The target is an acetyltransferase of the GNAT family from Chloroflexota.

Target sequence: MAEIELRIANMSDCPLLTKIDLDFDSEFVWTSQIMDELDSYSINLQKIKLPKTIHVPFQANNISALENMIKRKEVLIARFENQIVGFSRIETDETENQFIIKTGGVKPEYRKKGIGTAILTGVQEMAQQNHISRLVFTLQAKNDPAIHFLMNRGFKFCGYQEFYFSNFEIALFYAKNIR

Starting minibinder sequence: MKKKKKITFEIKINGKKVYYVYRYSDEEDPDKKLEYYYEEAFDENDKLLFKLEWFKDNDNERIIIKIF

This is the structural model for those sequences.
């Protein structure tokens, strides 16, 4: 049994959050190919196995960006055994009535303990209590572990965007309706 | 007041589908600052999947989750 606390971050959490390492390893990457035709576009998204496992470093937010997110109440932290072990950034799109989950994860040494499941369960409860109708995760194309985690929990692919991240990598979007 | 609500939906917890949920909550009181409820979620064989407490004190939302 794992007991996890989820709460909205406050400014006192900021020093620890700037140092959280959410690195992951991946053997796969999703690629895109767009083919333009006269009256159509075709998009092929393909998962490719890499020749060897790559290490994907977590790009820590600068302190100013993190402070702004905390002031907007956009950061949900997960605590386990009296430590911050992960977090999730949640933006509310009031117009489309959805939570957009952009960044997050669990520290490597705390994975496989149910914390990712707890974060997702808690986000779903927050969505229900705030009358949000849909969750949308924004994932790096290299984040195969997160894609499988979400697919196993009822999320479905719903889109992608070229040049989405600051390093110009594609984003994959996975969504689940809350009802 | 405690309310039992049976819900069947396509949610999986540790690879197990949630089949129904009991929710227990205080009576609604517009003058209260603290909001609270408690949930237990079960699979189709009545096995407990998680317990959840939800708290909101003004703008401070907090959730405690136990996964089995």
């Amino acid at each position: 049994m794992a007991e996890i606390e989820l709460r909205i971050a406050n400014m006192s959490d900021c020093p620890l959050l700037t140092k959280i390492d959410l690195d992951f390893d991946s053997e796969f990457v999703w690629t895109s190919q767009i083919m333009d035709e006269l009256d159509s576009y075709s998009i092929n998204l393909q998962k490719i196995k890499l020749p060897k496992t790559i290490h994907v470093p977590f790009q820590a937010n600068n302190i100013s960006a993190l402070e702004n997110m905390i002031k907007r109440k956009e950061v949900l932290i997960a605590r386990f055994e009296n430590q911050i072990v992960g977090f999730s950034r949640i933006e509310t799109d009031e117009t489309e009535n959805q939570f957009i989950i952009k960044t997050g994860g669990v520290k490597p040494e705390y994975r496989k303990k149910g914390i990712g499941t707890a974060i997702l369960t808690g986000v779903q409860e927050m969505a229900q209590q705030n009358h949000i109708s849909r969750l949308v995760f924004t994932l790096q194309a290299k984040n195969d572990p997160a894609i499988h985690f979400l697919m196993n929990r009822g999320f479905k692919f719903c889109g992608y965007q070229e040049f989405y991240f600051s390093n110009f990598e594609i984003a994959l979007f996975y969504a689940k309706n809350i009802r | 007041m405690k309310k039992k609500k049976k819900i069947t939906f396509e949610i999986k917890i540790n690879g197990k589908k949630v089949y129904y949920v009991y929710r227990y909550s205080d009576e609604e009181d517009p003058d209260k600052k603290l909001e609270y409820y408690y949930e237990e979620a079960f699979d189709e064989n009545d096995k407990l999947l998680f317990k959840l407490e939800w708290f909101k004190d003004n703008d401070n939302e907090r959730i405690i989750i136990k996964i089995f």

All structures and effects here come from comparing computed models of the complex, and none is measured.

Round 1 makes two substitutions in the binder, Lys12Ile and Lys66Arg. Lys12, in a loop, grazes target Asn152 and Arg153, while Lys66, on strand 5, rests against target Glu3. The predicted effect is positive. Ile12 packs against target Arg153, and Arg66 reaches target Met1 as well as Glu3. Closer packing at either site could explain the gain. Both are carried into the template, the best design so far, on which each new variant is built.

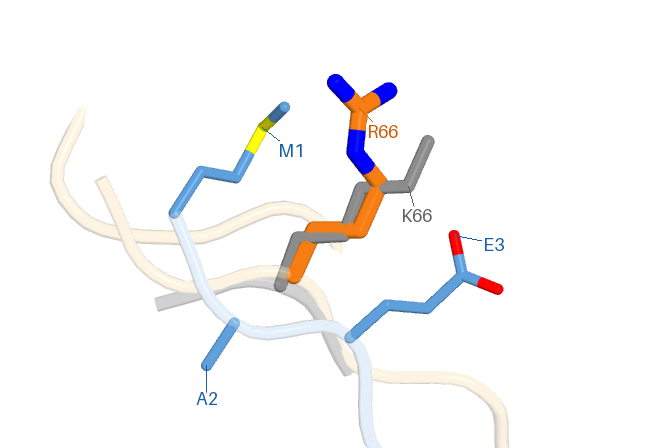
Lys66Arg beside target Met1, Ala2 and Glu3, with the old side chain gray, the new one orange and the target's residues blue. Here and below, any dashes link polar atoms that lie close in one sampled model; only those that persist from model to model count as bonds in the text.

Round 2 combines Ile63Leu and Ile65Lys on strand 5. The isoleucines form backbone hydrogen bonds with target Leu6 and Ile4, respectively, and together cover target Leu6, Ala118, Thr121, Gly122 and Met126. The pair is predicted to be strongly deleterious. No reliable binding pose emerges. Burying a lysine charge in this largely nonpolar patch is a plausible cause, though leucine's different shape may contribute.

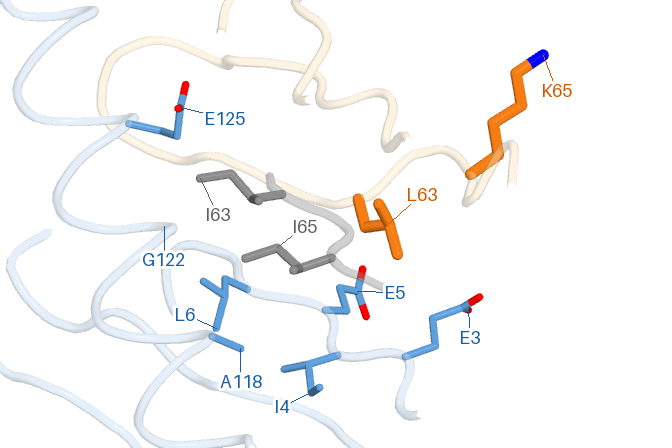
Ile63Leu and Ile65Lys overlaid on the template's pose, with target Glu3 to Leu6, Ala118, Gly122 and Glu125.

Round 3 reverses a charge on strand 5 with Glu61Lys. Glu61 lies against target Met126 and hydrogen-bonds to Asn130. The variant is expected to be a much weaker binder. Its placement is uncertain, but lysine cannot accept a hydrogen bond as glutamate does, which may matter at this end of the target helix.

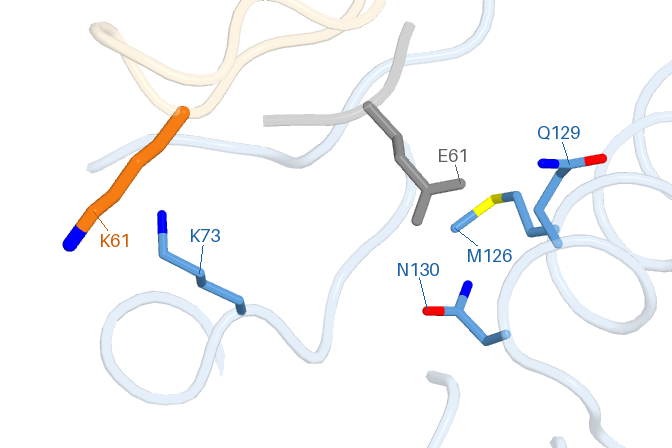
Glu61Lys overlaid on the template's pose, with target Lys73, Met126, Gln129 and Asn130.

Round 4 tries Asp59Gln at a loop position that only brushes target Lys73. The substitution is predicted to be neutral and is not kept. Gln59 makes no lasting contact with the target, suggesting that this peripheral charge adds little.

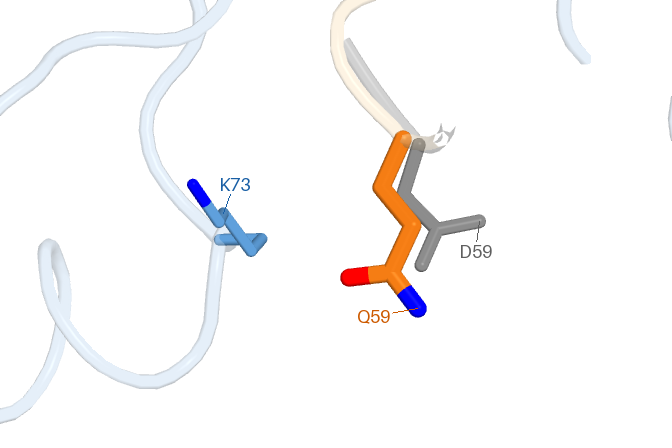
Asp59Gln near target Lys73.

Round 5 pairs Glu39Leu with Ile64Val. Glu39, on strand 3, sits near the like charge of target Glu125, and Ile64, on strand 5, touches target Glu3 and Glu5. The predicted effect is negative, and the modelled complex is too uncertain to assign contacts. Any relief of repulsion may be outweighed by valine's smaller packing surface or by a cost of the leucine itself.

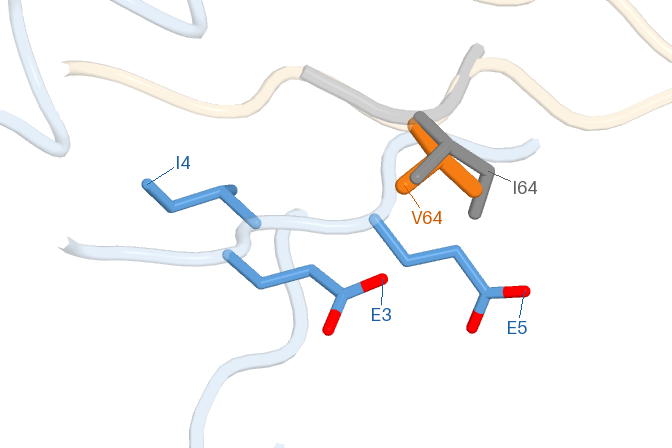
Ile64Val beside target Glu3, Ile4 and Glu5.

Round 6 joins Glu61Lys to Ile63Tyr. Glu61 contacts target Met126 and Asn130, while Ile63 fits among target Leu6, Gly122 and Met126. The combination is predicted to be highly deleterious, with no dependable pose. Glu61Lys carries a large penalty alone, so the tyrosine's share is unknown.

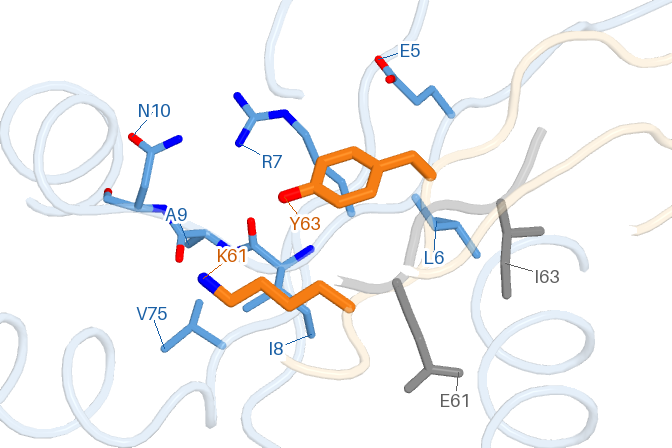
Ile63Tyr and Glu61Lys overlaid on the template's pose, with target Glu5 to Asn10 and Val75.

Round 7 makes Ile12Thr, replacing the loop residue that leans on target Arg153. This design is expected to be a weaker binder. Thr12 only skims target Asn152 and Arg153, as the original lysine does. Of the three side chains, the hydrophobic isoleucine seems best suited to lie along the arginine's nonpolar stem.

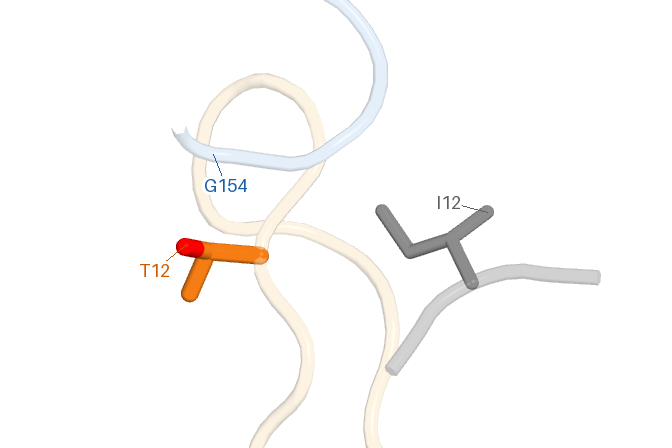
Ile12Thr near target Gly154, with the template superposed on the variant's pose.

Round 8 introduces Lys56Glu on strand 4, where the lysine has only marginal contact with target Asn130. The predicted effect is strongly negative. The binder cannot be placed with confidence, and so slight a contact does not explain the loss.

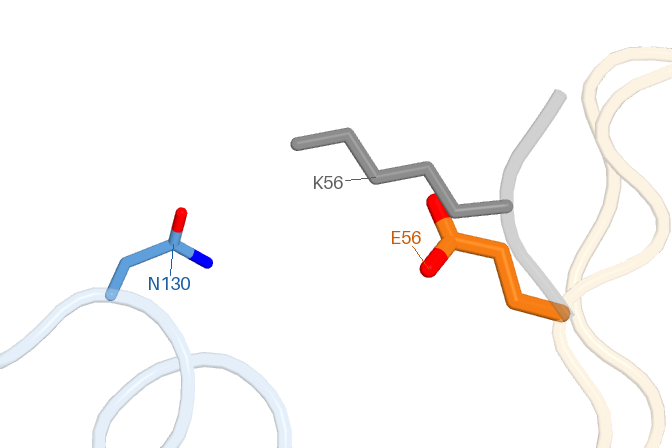
Lys56Glu near target Asn130.

Round 9 tests Glu39Asp with Ile63Tyr, shortening the acid near target Glu125 and enlarging the residue that sits on target Leu6, Gly122 and Met126. The result is expected to be a far weaker binder, again without a trustworthy pose. Tyrosine may be too bulky for the space between the target's strand and helix, but neither substitution is tested alone.

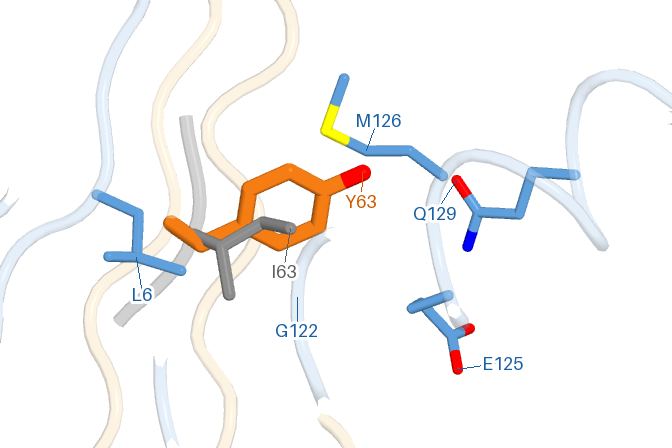
Ile63Tyr among target Leu6, Gly122, Glu125, Met126 and Gln129.

Round 10 makes Ile65Phe. Ile65 pairs its backbone with target Ile4 and sets its side chain on target Ala118 and Thr121. The substitution is predicted to be strongly beneficial and joins the template. Phe65 keeps these contacts and also packs against Ile4, so the ring probably fills the groove between strand and helix more completely. Elsewhere, binder Glu10 trades a backbone hydrogen bond to target Lys176 for packing and a salt bridge, and binder Ile12 gains a backbone hydrogen bond to target Thr117. Binder Tyr37 loses its hydrogen bond to target Gln129.

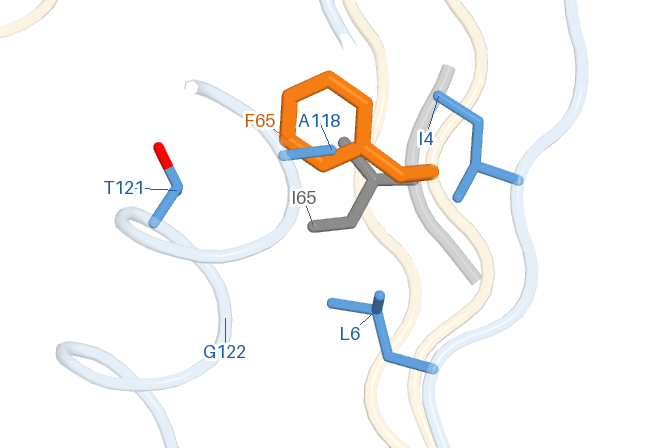
Ile65Phe among target Ile4, Leu6, Ala118, Thr121 and Gly122.

Round 11 combines Trp54Ile and Glu61Met. Trp54, on strand 4, covers target Gln129, and Glu61 touches target Met126. The predicted effect is large and negative. Ile54 now meets target Glu125, and Met61 moves to Gln129. A few contacts form along the target helix, but the Glu10 and Ile12 contacts gained in round 10 disappear. Losing the broad ring, the acid or both may change how the sheet sits.

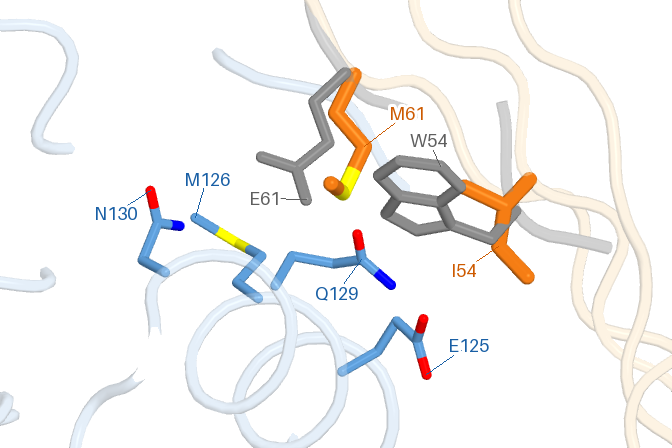
Glu61Met and Trp54Ile beside target Glu125, Met126, Gln129 and Asn130.

Round 12 brings Tyr22Arg together with Ile67Pro. Tyr22, on strand 2, has no persistent target contact, whereas Ile67, on strand 5, pairs its backbone with target Ala2 and touches target Gly114. The pair is predicted to be severely deleterious. Arg22 finds no steady partner, Pro67 hardly reaches target Met1 and Ala2, and the loop contacts from round 10 are lost. Proline lacks an amide hydrogen and likely interrupts the strand pairing, although Arg22 may also be responsible.

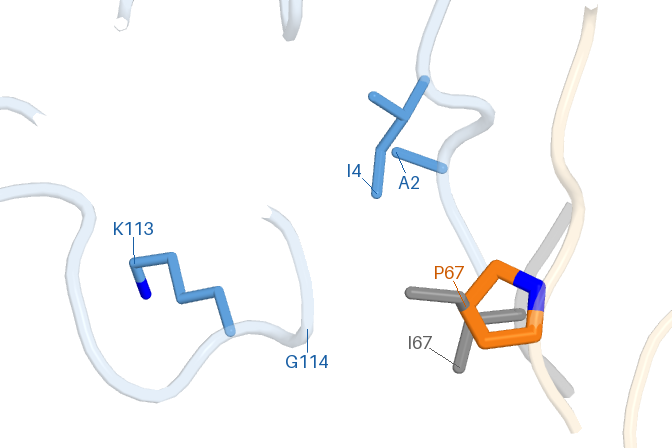
Ile67Pro with target Ala2, Ile4, Lys113 and Gly114.

Round 13 tries Ile13Ser at a loop residue that nestles against target Gly114 and Thr117. The variant is expected to be a much weaker binder. Ser13 leaves that patch and merely grazes target Asn152 and Arg153. Binder Tyr37 regains its hydrogen bond to target Gln129, but the round 10 loop contacts vanish, suggesting that Ile13 is a hydrophobic anchor for the loop.

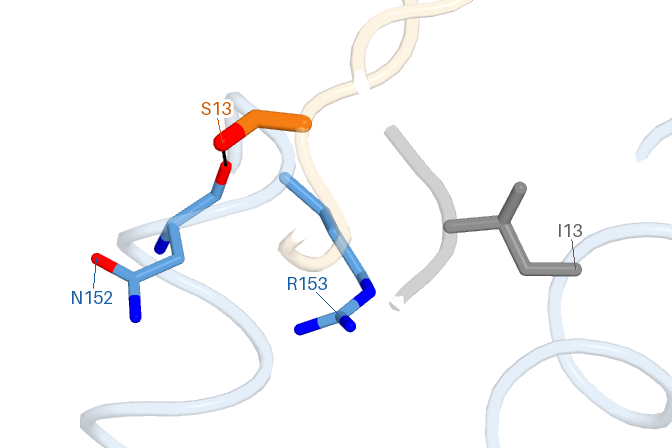
Ile13Ser near target Asn152 and Arg153, with the template superposed on the variant's pose.

Round 14 makes Asn14Asp in the same loop, where the asparagine lightly touches target Lys112, Lys113 and Gly114. The predicted effect is sharply negative. Asp14 forms a salt bridge with target Arg153, while binder Glu10 loses target Lys176 and binder Ile12 loses its bond to target Thr117. The new charge pair may pull the loop out of a more favorable arrangement.

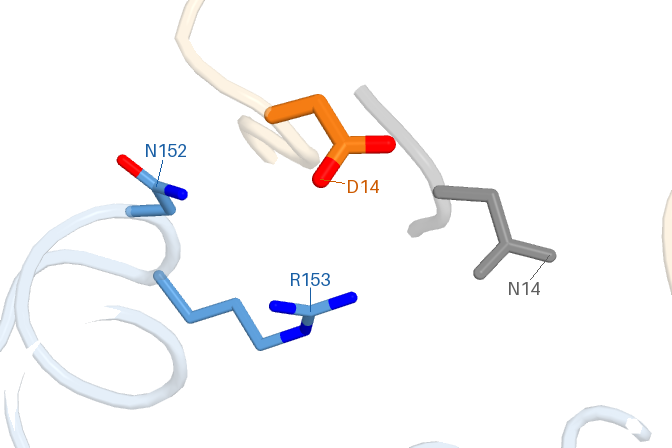
Asn14Asp near target Asn152 and Arg153, with the template superposed on the variant's pose.

Round 15 pairs Tyr22Arg with Glu39Leu. Tyr22 has no regular partner on the target, and Glu39 lies near target Glu125. Together they are predicted to be highly deleterious. The binder shifts, with Arg22 forming a salt bridge to target Glu125 and touching Gln128, and Leu39 resting on Glu125. Other contacts appear too, but they apparently fail to offset the costs, which include the round 10 loop contacts.

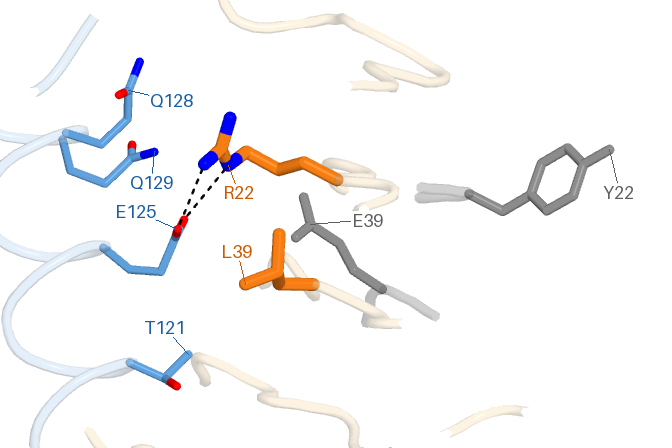
Tyr22Arg and Glu39Leu near target Thr121, Glu125, Gln128 and Gln129, with the template superposed on the variant's pose.

Round 16 tests Tyr22Arg alone, replacing a tyrosine that does not steadily engage the target. This design is expected to be a far weaker binder. Arg22 makes no stable contact either, and binder Tyr37 recovers its hydrogen bond to target Gln129, so the contacts do not explain the result. Tyr22 may support the binder's own fold. This substitution could account for much of the loss in rounds 12 and 15.

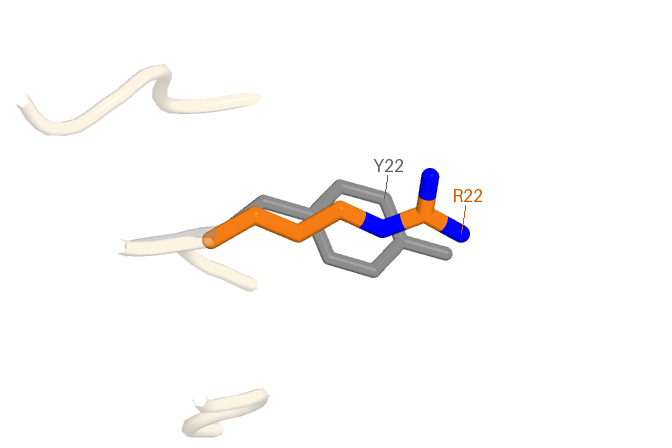
Tyr22Arg, with no target residue close enough to be drawn.

The best design overall is the template from round 10, carrying Lys12Ile, Ile65Phe and Lys66Arg. Its interface is modelled with confidence, and it is expected to be a much stronger binder than the starting design.

Final sequence: MKKKKKITFEIIINGKKVYYVYRYSDEEDPDKKLEYYYEEAFDENDKLLFKLEWFKDNDNERIIFRIF

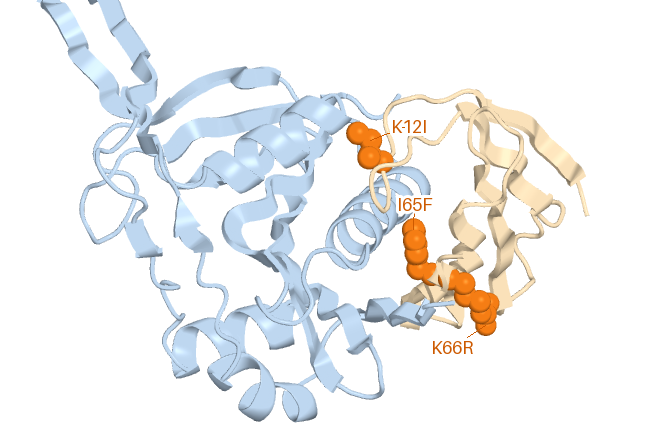
The final complex, with the target pale blue, the binder pale orange and the side chains that differ from the start as orange spheres.

Against this target, the predictions favor a binder strand whose positions 63, 65 and 67 pair backbones with target Leu6, Ile4 and Ala2 and turn hydrophobic side chains toward the neighboring helix. Phenylalanine at 65 is the clearest single gain, flanked by isoleucines at 63 and 67. On the strand's other face, Arg62 and Arg66 form salt bridges with target Glu5 and Glu3.

They also favor a loop held by hydrophobic residues at 12 and 13, with neutral Asn14 alongside and Glu10 reaching target Lys176. Binder Arg23, Tyr37, Leu52, Trp54 and Glu61 cover the target helix from Glu125 to Gln129.

Single substitutions argue against small polar residues at 12 or 13, aspartate at 14, arginine at 22, and charge reversal at 56 or 61. Lysine at 65, proline at 67 and replacements at 39, 54, 63 or 64 also look unfavorable, though they are seen only in pairs. A new salt bridge brings no predicted benefit in the variants where it comes at the expense of the loop's existing contacts.